The target is the translationally-controlled tumor protein homolog from Plasmodium knowlesi.

Target sequence: MKVYKDVFTNDEVCSDSYNQEDPFGIADFREIAFEVKSNKRIKGNDDYGIADNSEEAVDGMGADVEQVIDIVDSFQLTSTSLSKKEYSVYIKNYMQKILKYLEEKKPDRVDVFKTKAQPLIKHILTNFDDFEFYMGESLDMDAGLTYSYYKGEEVTPRFVYISDGLYEEKF

Starting nanobody, numbered sequentially along the chain: EVQLLESGGGEVQPGGSLRLSCAASGFTFSSGTMSWYRQAPGKQREWVSTIYPSGLTYYAESVKGRFTISRDNAKNTLYLQMSSLRAEDTAVYYCAKRPSASVGSPLSPEYYWGQGTLVTVKP

Backbone model:
Amino acid sequence: MKVYKDVFTNDEVCSDSYNQEDPFGIADFREIAFEVKSNKRIKGNDDYGIADNSEEAVDGMGADVEQVIDIVDSFQLTSTSLSKKEYSVYIKNYMQKILKYLEEKKPDRVDVFKTKAQPLIKHILTNFDDFEFYMGESLDMDAGLTYSYYKGEEVTPRFVYISDGLYEEKF
Amino acid sequence: EVQLLESGGGEVQPGGSLRLSCAASGFTFSSGTMSWYRQAPGKQREWVSTIYPSGLTYYAESVKGRFTISRDNAKNTLYLQMSSLRAEDTAVYYCAKRPSASVGSPLSPEYYWGQGTLVTVKP
């Protein structure tokens, strides 16, 4: 099992229990990013969340049954609001941080990231109103964001990650 | 206030073509994600197609290859070009605007709907 951690904060933000797909269905983006499908999850009281036996046993939609998005819950993601202008400033600074990291730790990734990141960022900016942004558990405003959007008719969001801002950890 | 006004419905022979239009107002059209839905008599409303501000499109399997969604941002108009029409395409067609992510719920997004335009495919 692999977990994916932010290279700057070590926050866990995803794992290989989620199938990676082409971001927005666009194969060219797969070199620098990946997309995963989320699911609804029943979150019980403090003692119950991970030990849920079956959905039939808790299918009642009562006051003590809460539904959440699995990725948001599992990785303690926190939504944040950004204007398009604020995001533009953020992403410019983040891109520079990633390039500096790659120059030091993964120099063979520098040219691919430089070349491929701009079209991805343009896509996000063009569709800006469709995205919600999440911070990892550390709530670090200078680290990587996790992006979510709704694909087609789906009622749970897709989550998109910039691969070069993450590292894998086996266990 | 978001307003969506569909037009272009009518009667057509099997194998024929129609173009539906949806005039949009009350929001920045070029930034909106737009969809078509349809509802046949006695059936639930079903998704037909979605177009994003980037131009990316998705289609229901039942219409793929026959229907084309498009937009004209200068005219604030969404289109659905329908071809190779079949009897099962008979329905009221609705234009829909997806709410922005900042207002939407991950569990239950709220759409804005037009009043619909009727398409009837007759032998």

Every structure and change in binding described here is computed, not measured.

How would binding shift if the binder took on Y52H, L56I and R98Q?

It would likely weaken. In the starting binder, Y52 in CDR2 and R98 in CDR3 both hydrogen-bond to the backbone of target Y150 and G152, while L56 in CDR2 rests against target F24. The shorter histidine and glutamine may struggle to reach that backbone, but this candidate cannot be placed reliably, and no single replacement can be blamed.

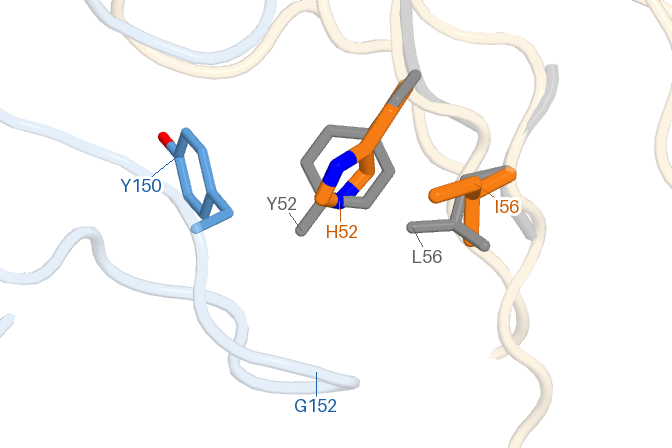
Y52H and L56I near target Y150 and G152, with the old binder laid onto the new pose, old side chains gray, new ones orange and target residues blue. In every panel, a dashed line is a polar contact in that particular model; some don't hold up in repeat predictions, and the text doesn't count them.

How is binding affected by S108G?

Hardly at all, the prediction says. S108 in CDR3 has no lasting contact, and glycine only grazes target Y150 and V155. Nearby, binder G104 gains a backbone hydrogen bond to target S79, while binder S105 and P106 lose theirs to target Y150. A more flexible loop may simply be trading contacts. The starting sequence remains the working design.

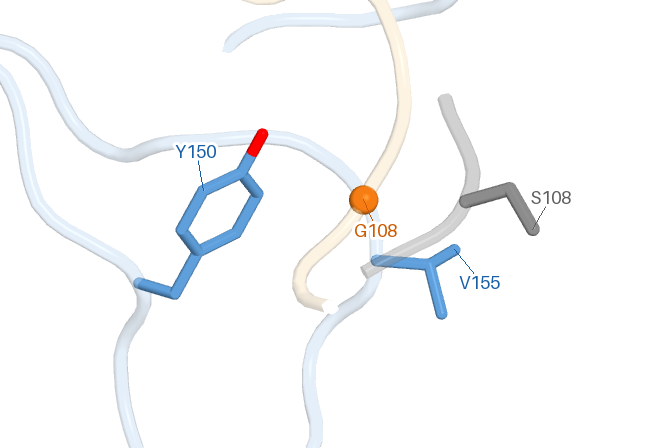
S108G beside target Y150 and V155.

Does P53A favour or disfavour binding?

It is predicted to disfavour binding. P53 in CDR2 sits against target T126, and with alanine the binder's placement becomes uncertain. Proline both restricts the backbone and offers a small nonpolar surface, and either property could matter here.

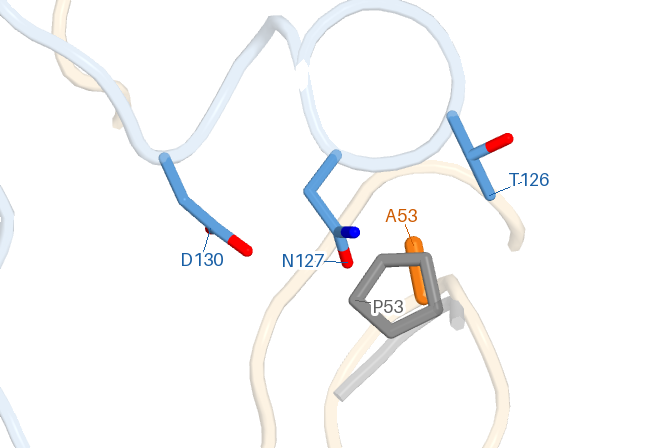
P53A with target T126, N127 and D130.

Is a candidate with P53H and P106A better, worse or the same as the working design?

Worse, by prediction. It removes the CDR2 proline that meets target T126 and a CDR3 proline whose backbone hydrogen-bonds to target Y150. No dependable bound structure emerges. Since P53 has already fared poorly when replaced alone, the result says little about P106. Both prolines stay.

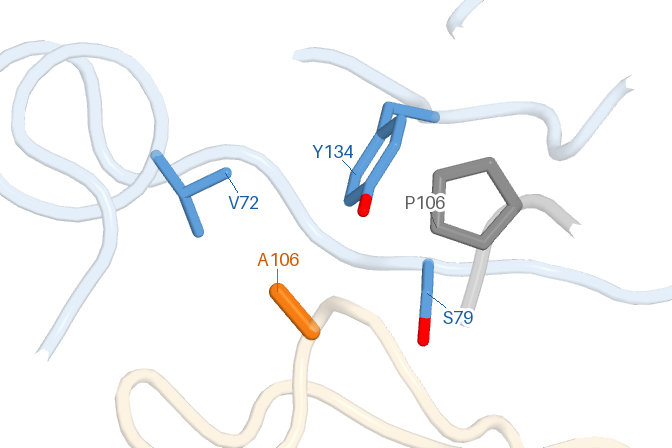
P106A with target V72, S79 and Y134, the old binder laid onto the new pose.

What would happen to binding with S54A, S100P and L107F?

It would probably strengthen greatly. In CDR2, A54 gives up serine's side-chain hydrogen bond to target N127, keeps the backbone one and settles against target T126. Binder L56 also gains contact with target I26 and H123. In CDR3, P100 touches target D129 more lightly than serine does, and F107 adds target V68 to leucine's contacts with target K40, Q67 and I69. Better nonpolar packing and a stiffer loop are plausible causes, though their shares are unknown. All three replacements enter the working design.

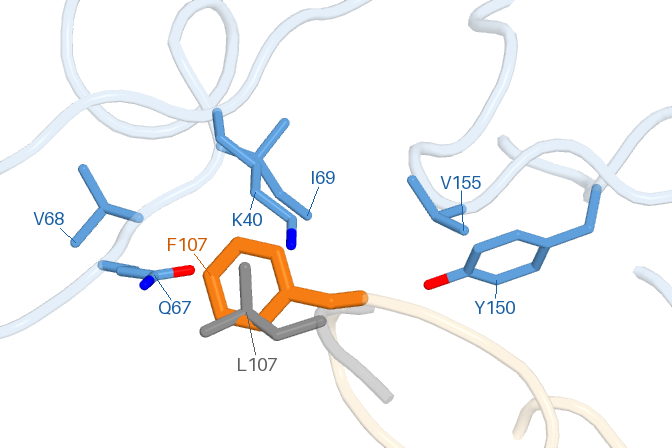
L107F among target K40, Q67, V68, I69, Y150 and V155.

How do T33V, A54Q and R98M affect binding?

Very negatively, in the prediction. In the working design, T33 in CDR1 hydrogen-bonds to target D130, A54 lies against target T126, and R98 bonds to the backbone of target Y150 and G152. Valine and methionine side chains cannot donate those bonds, and glutamine may crowd the site alanine occupies. These remain inferences, as the candidate has no trustworthy placement.

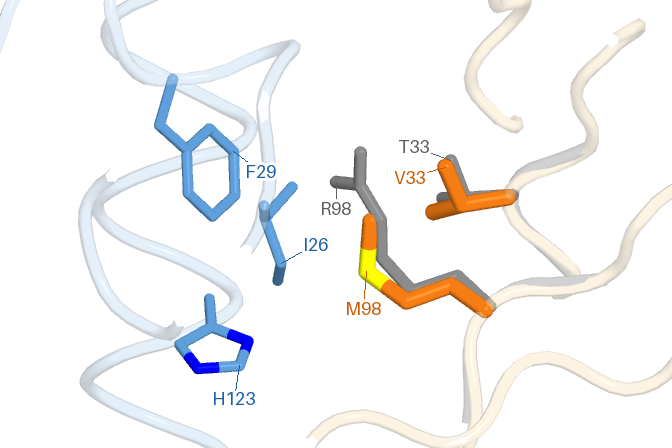
R98M and T33V with target I26, F29 and H123, the old binder laid onto the new pose.

Do P100T and S108V help or hinder binding?

They are expected to hinder it severely. In the working design's CDR3, P100 brushes target D129, while S108 now meets target V155 and hydrogen-bonds through its backbone to target Y150. Threonine and valine both branch close to the backbone, which may not suit the loop's shape, but the modelled complex is too uncertain to confirm this.

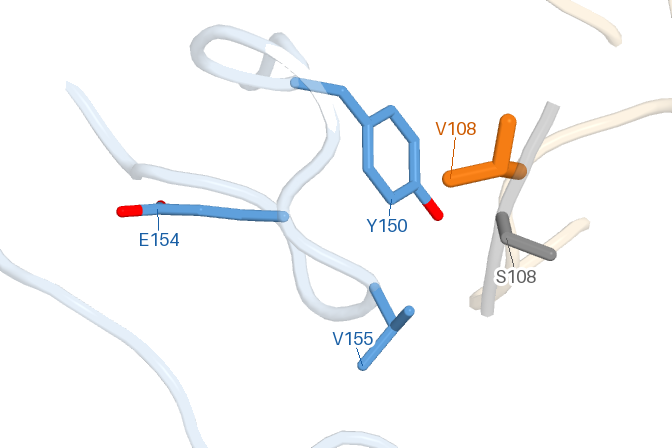
S108V near target Y150, E154 and V155.

How does a candidate with S31K, T50S and R98H compare with the working design?

Its predicted binding is far worse, with no reliable bound arrangement. S31 in CDR1 and T50 in CDR2 only skim target D129 and G152, respectively, whereas R98 hydrogen-bonds to the target backbone. Losing arginine's reach is therefore the natural suspect, although R98 is not replaced alone.

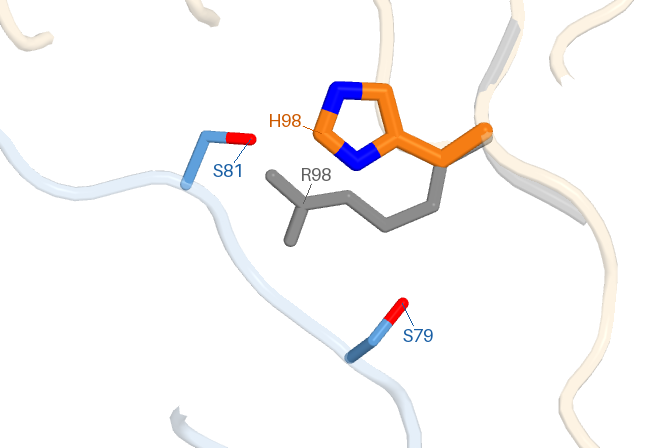
R98H with target S79 and S81, the old binder laid onto the new pose.

Would binding shift if the binder took on S31R and P100K?

It would probably stay about the same. R31 touches target D129 as faintly as serine does, while K100 rests against it more fully than proline. Binder V103 and G104 gain contacts around target S79, but binder P53 loses its packing against target T126 and N127. Positive charge near the aspartate seems to bring no net benefit here, and neither replacement is kept.

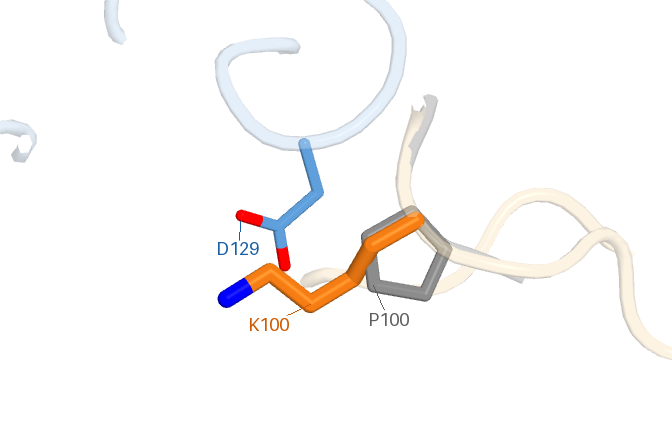
P100K beside target D129.

How is binding affected by V103E and E110Q?

Positively, according to the prediction. Neither CDR3 position holds a steady contact with the target before or after, so the contacts do not explain the gain. Together the replacements move a negative charge along the loop and remove a nonpolar side chain. Both join the working design.

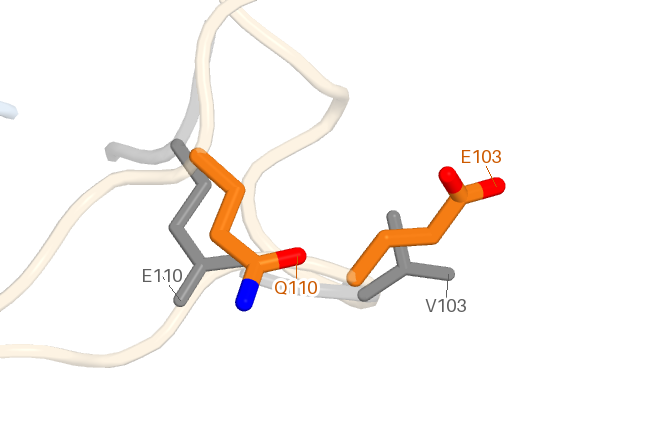
V103E and E110Q, with no target residue close enough to be drawn.

Does S102R work for or against binding?

It is predicted to work for it. S102 in CDR3 has no stable partner, whereas the longer arginine just reaches target D129. Attraction between opposite charges could help even with so light a touch. R102 is carried into the working design.

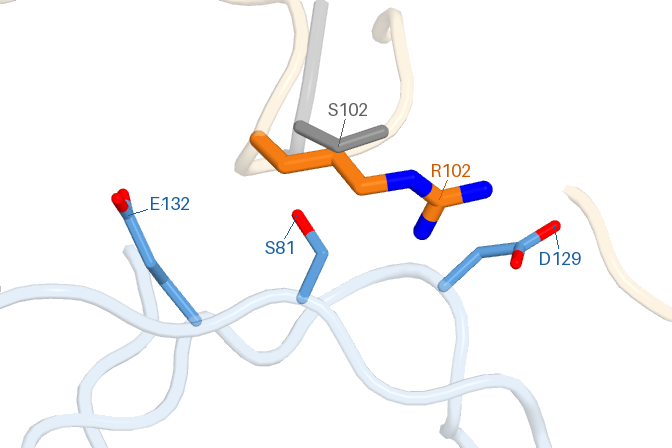
S102R with target S81, D129 and E132.

Is the F107L candidate better, worse or the same?

About the same in predicted binding. Both side chains lie against target Q67, V68 and I69. Leucine gives up the contact with target T156 and the backbone bond to target V155, but its backbone bonds to target K40, and neighbouring CDR3 residues regain contacts with target Y150. This patch appears to accept either hydrophobic residue, which cautions against crediting phenylalanine alone for the earlier large gain. The working design keeps F107.

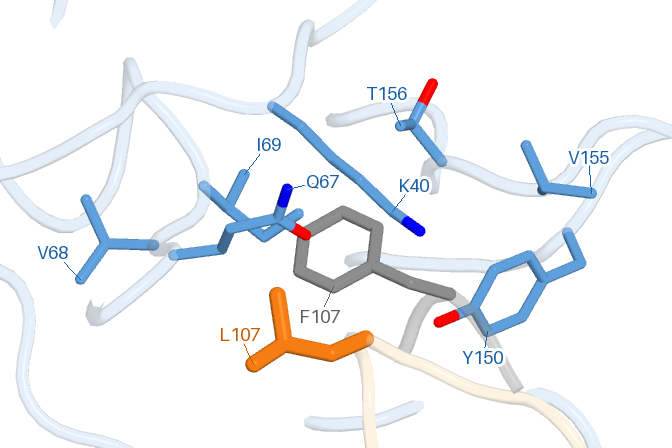
F107L among target K40, Q67, V68, I69, Y150, V155 and T156.

How would binding respond to S31M and P100Y?

It would likely weaken sharply. In the working design, S31 grazes target D129 and P100 now packs against it, but the candidate finds no convincing position. Arginine and lysine are tolerated at these sites in an earlier candidate, so length alone is an unlikely cause. A bulky ring or greasier side chains beside the aspartate may be the difficulty.

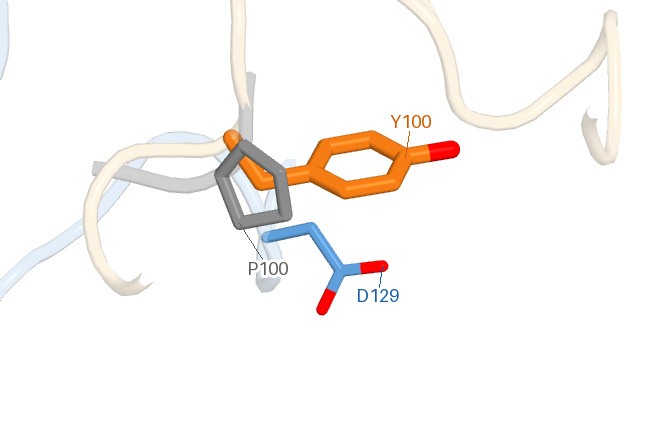
P100Y beside target D129.

What effect does Y52H have on its own?

A negative one, by prediction. Y52 lies against target D130 and hydrogen-bonds to the backbone of target Y150 and G152. Histidine keeps the G152 bond and forms one to D130, but loses the packing and the Y150 bond. Tyrosine's longer reach probably bridges these two parts of the target better, and Y52 stays.

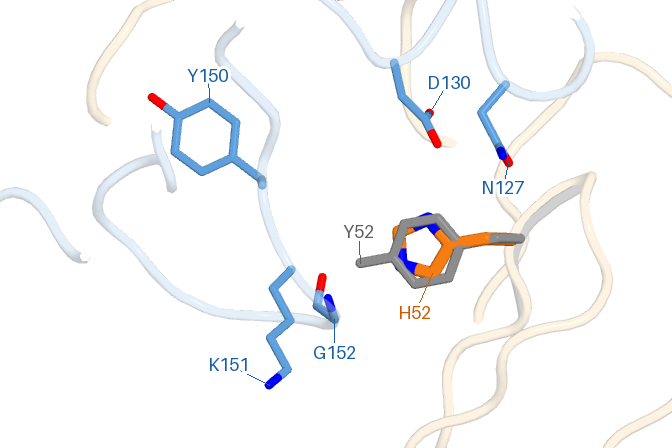
Y52H with target N127, D130, Y150, K151 and G152.

Do P53A, A54S and R102S together favour or disfavour binding?

They are expected to disfavour it. A53 still meets target T126, and S54 restores a side-chain hydrogen bond to target N127 but no longer packs against T126. Binder positions 100 and 102 both lose their hold on target D129. The result agrees with the separate tests of P53A and S102R, leaving the effect of A54S unresolved. None is kept.

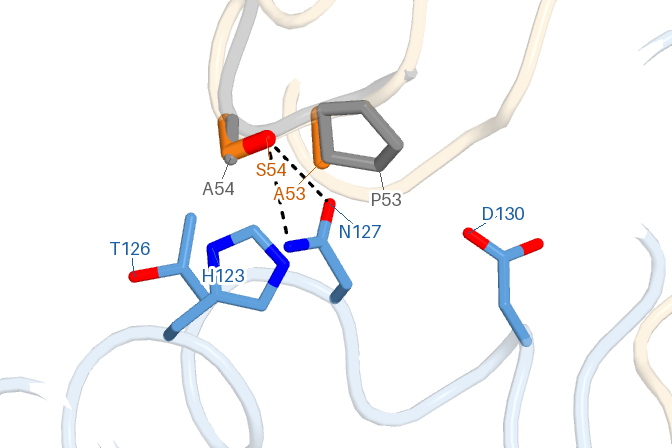
A54S and P53A with target H123, T126, N127 and D130.

Which design comes out best overall?

It is the one carrying S54A, S100P, S102R, V103E, L107F and E110Q. It is predicted to bind far better than the starting nanobody, with moderate confidence in the modelled interface.

Final sequence: EVQLLESGGGEVQPGGSLRLSCAASGFTFSSGTMSWYRQAPGKQREWVSTIYPAGLTYYAESVKGRFTISRDNAKNTLYLQMSSLRAEDTAVYYCAKRPPAREGSPFSPQYYWGQGTLVTVKP

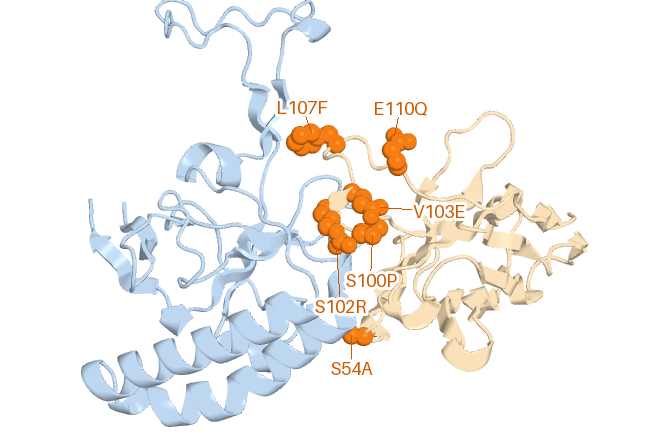
The whole final complex, with the target pale blue, the binder pale orange and side chains that differ from the start as orange spheres.

What does this target want from a binder?

The predictions favour long hydrogen-bond donors, binder Y52 and R98, facing the backbone of target Y150 and G152, with binder T33 bonding to target D130. Of these, only Y52 is tested alone. Binder W47 and Y58, never varied, add aromatic packing around target G152. Against the target helix at T126 and N127, the favoured binder has proline at 53 and a small residue at 54, with L56 packing nearby.

In CDR3, the predictions favour phenylalanine or leucine at 107 against target Q67 to I69, and arginine at 102 near target D129, whose backbone pairs with that of binder A101. Binder E103 and Q110 help as a pair, for reasons the contacts leave open. The changes to avoid are shortening Y52 and removing P53 and, on the less direct evidence of combined replacements, losing the donors at 33 and 98, placing threonine or tyrosine at 100, or putting valine at 108.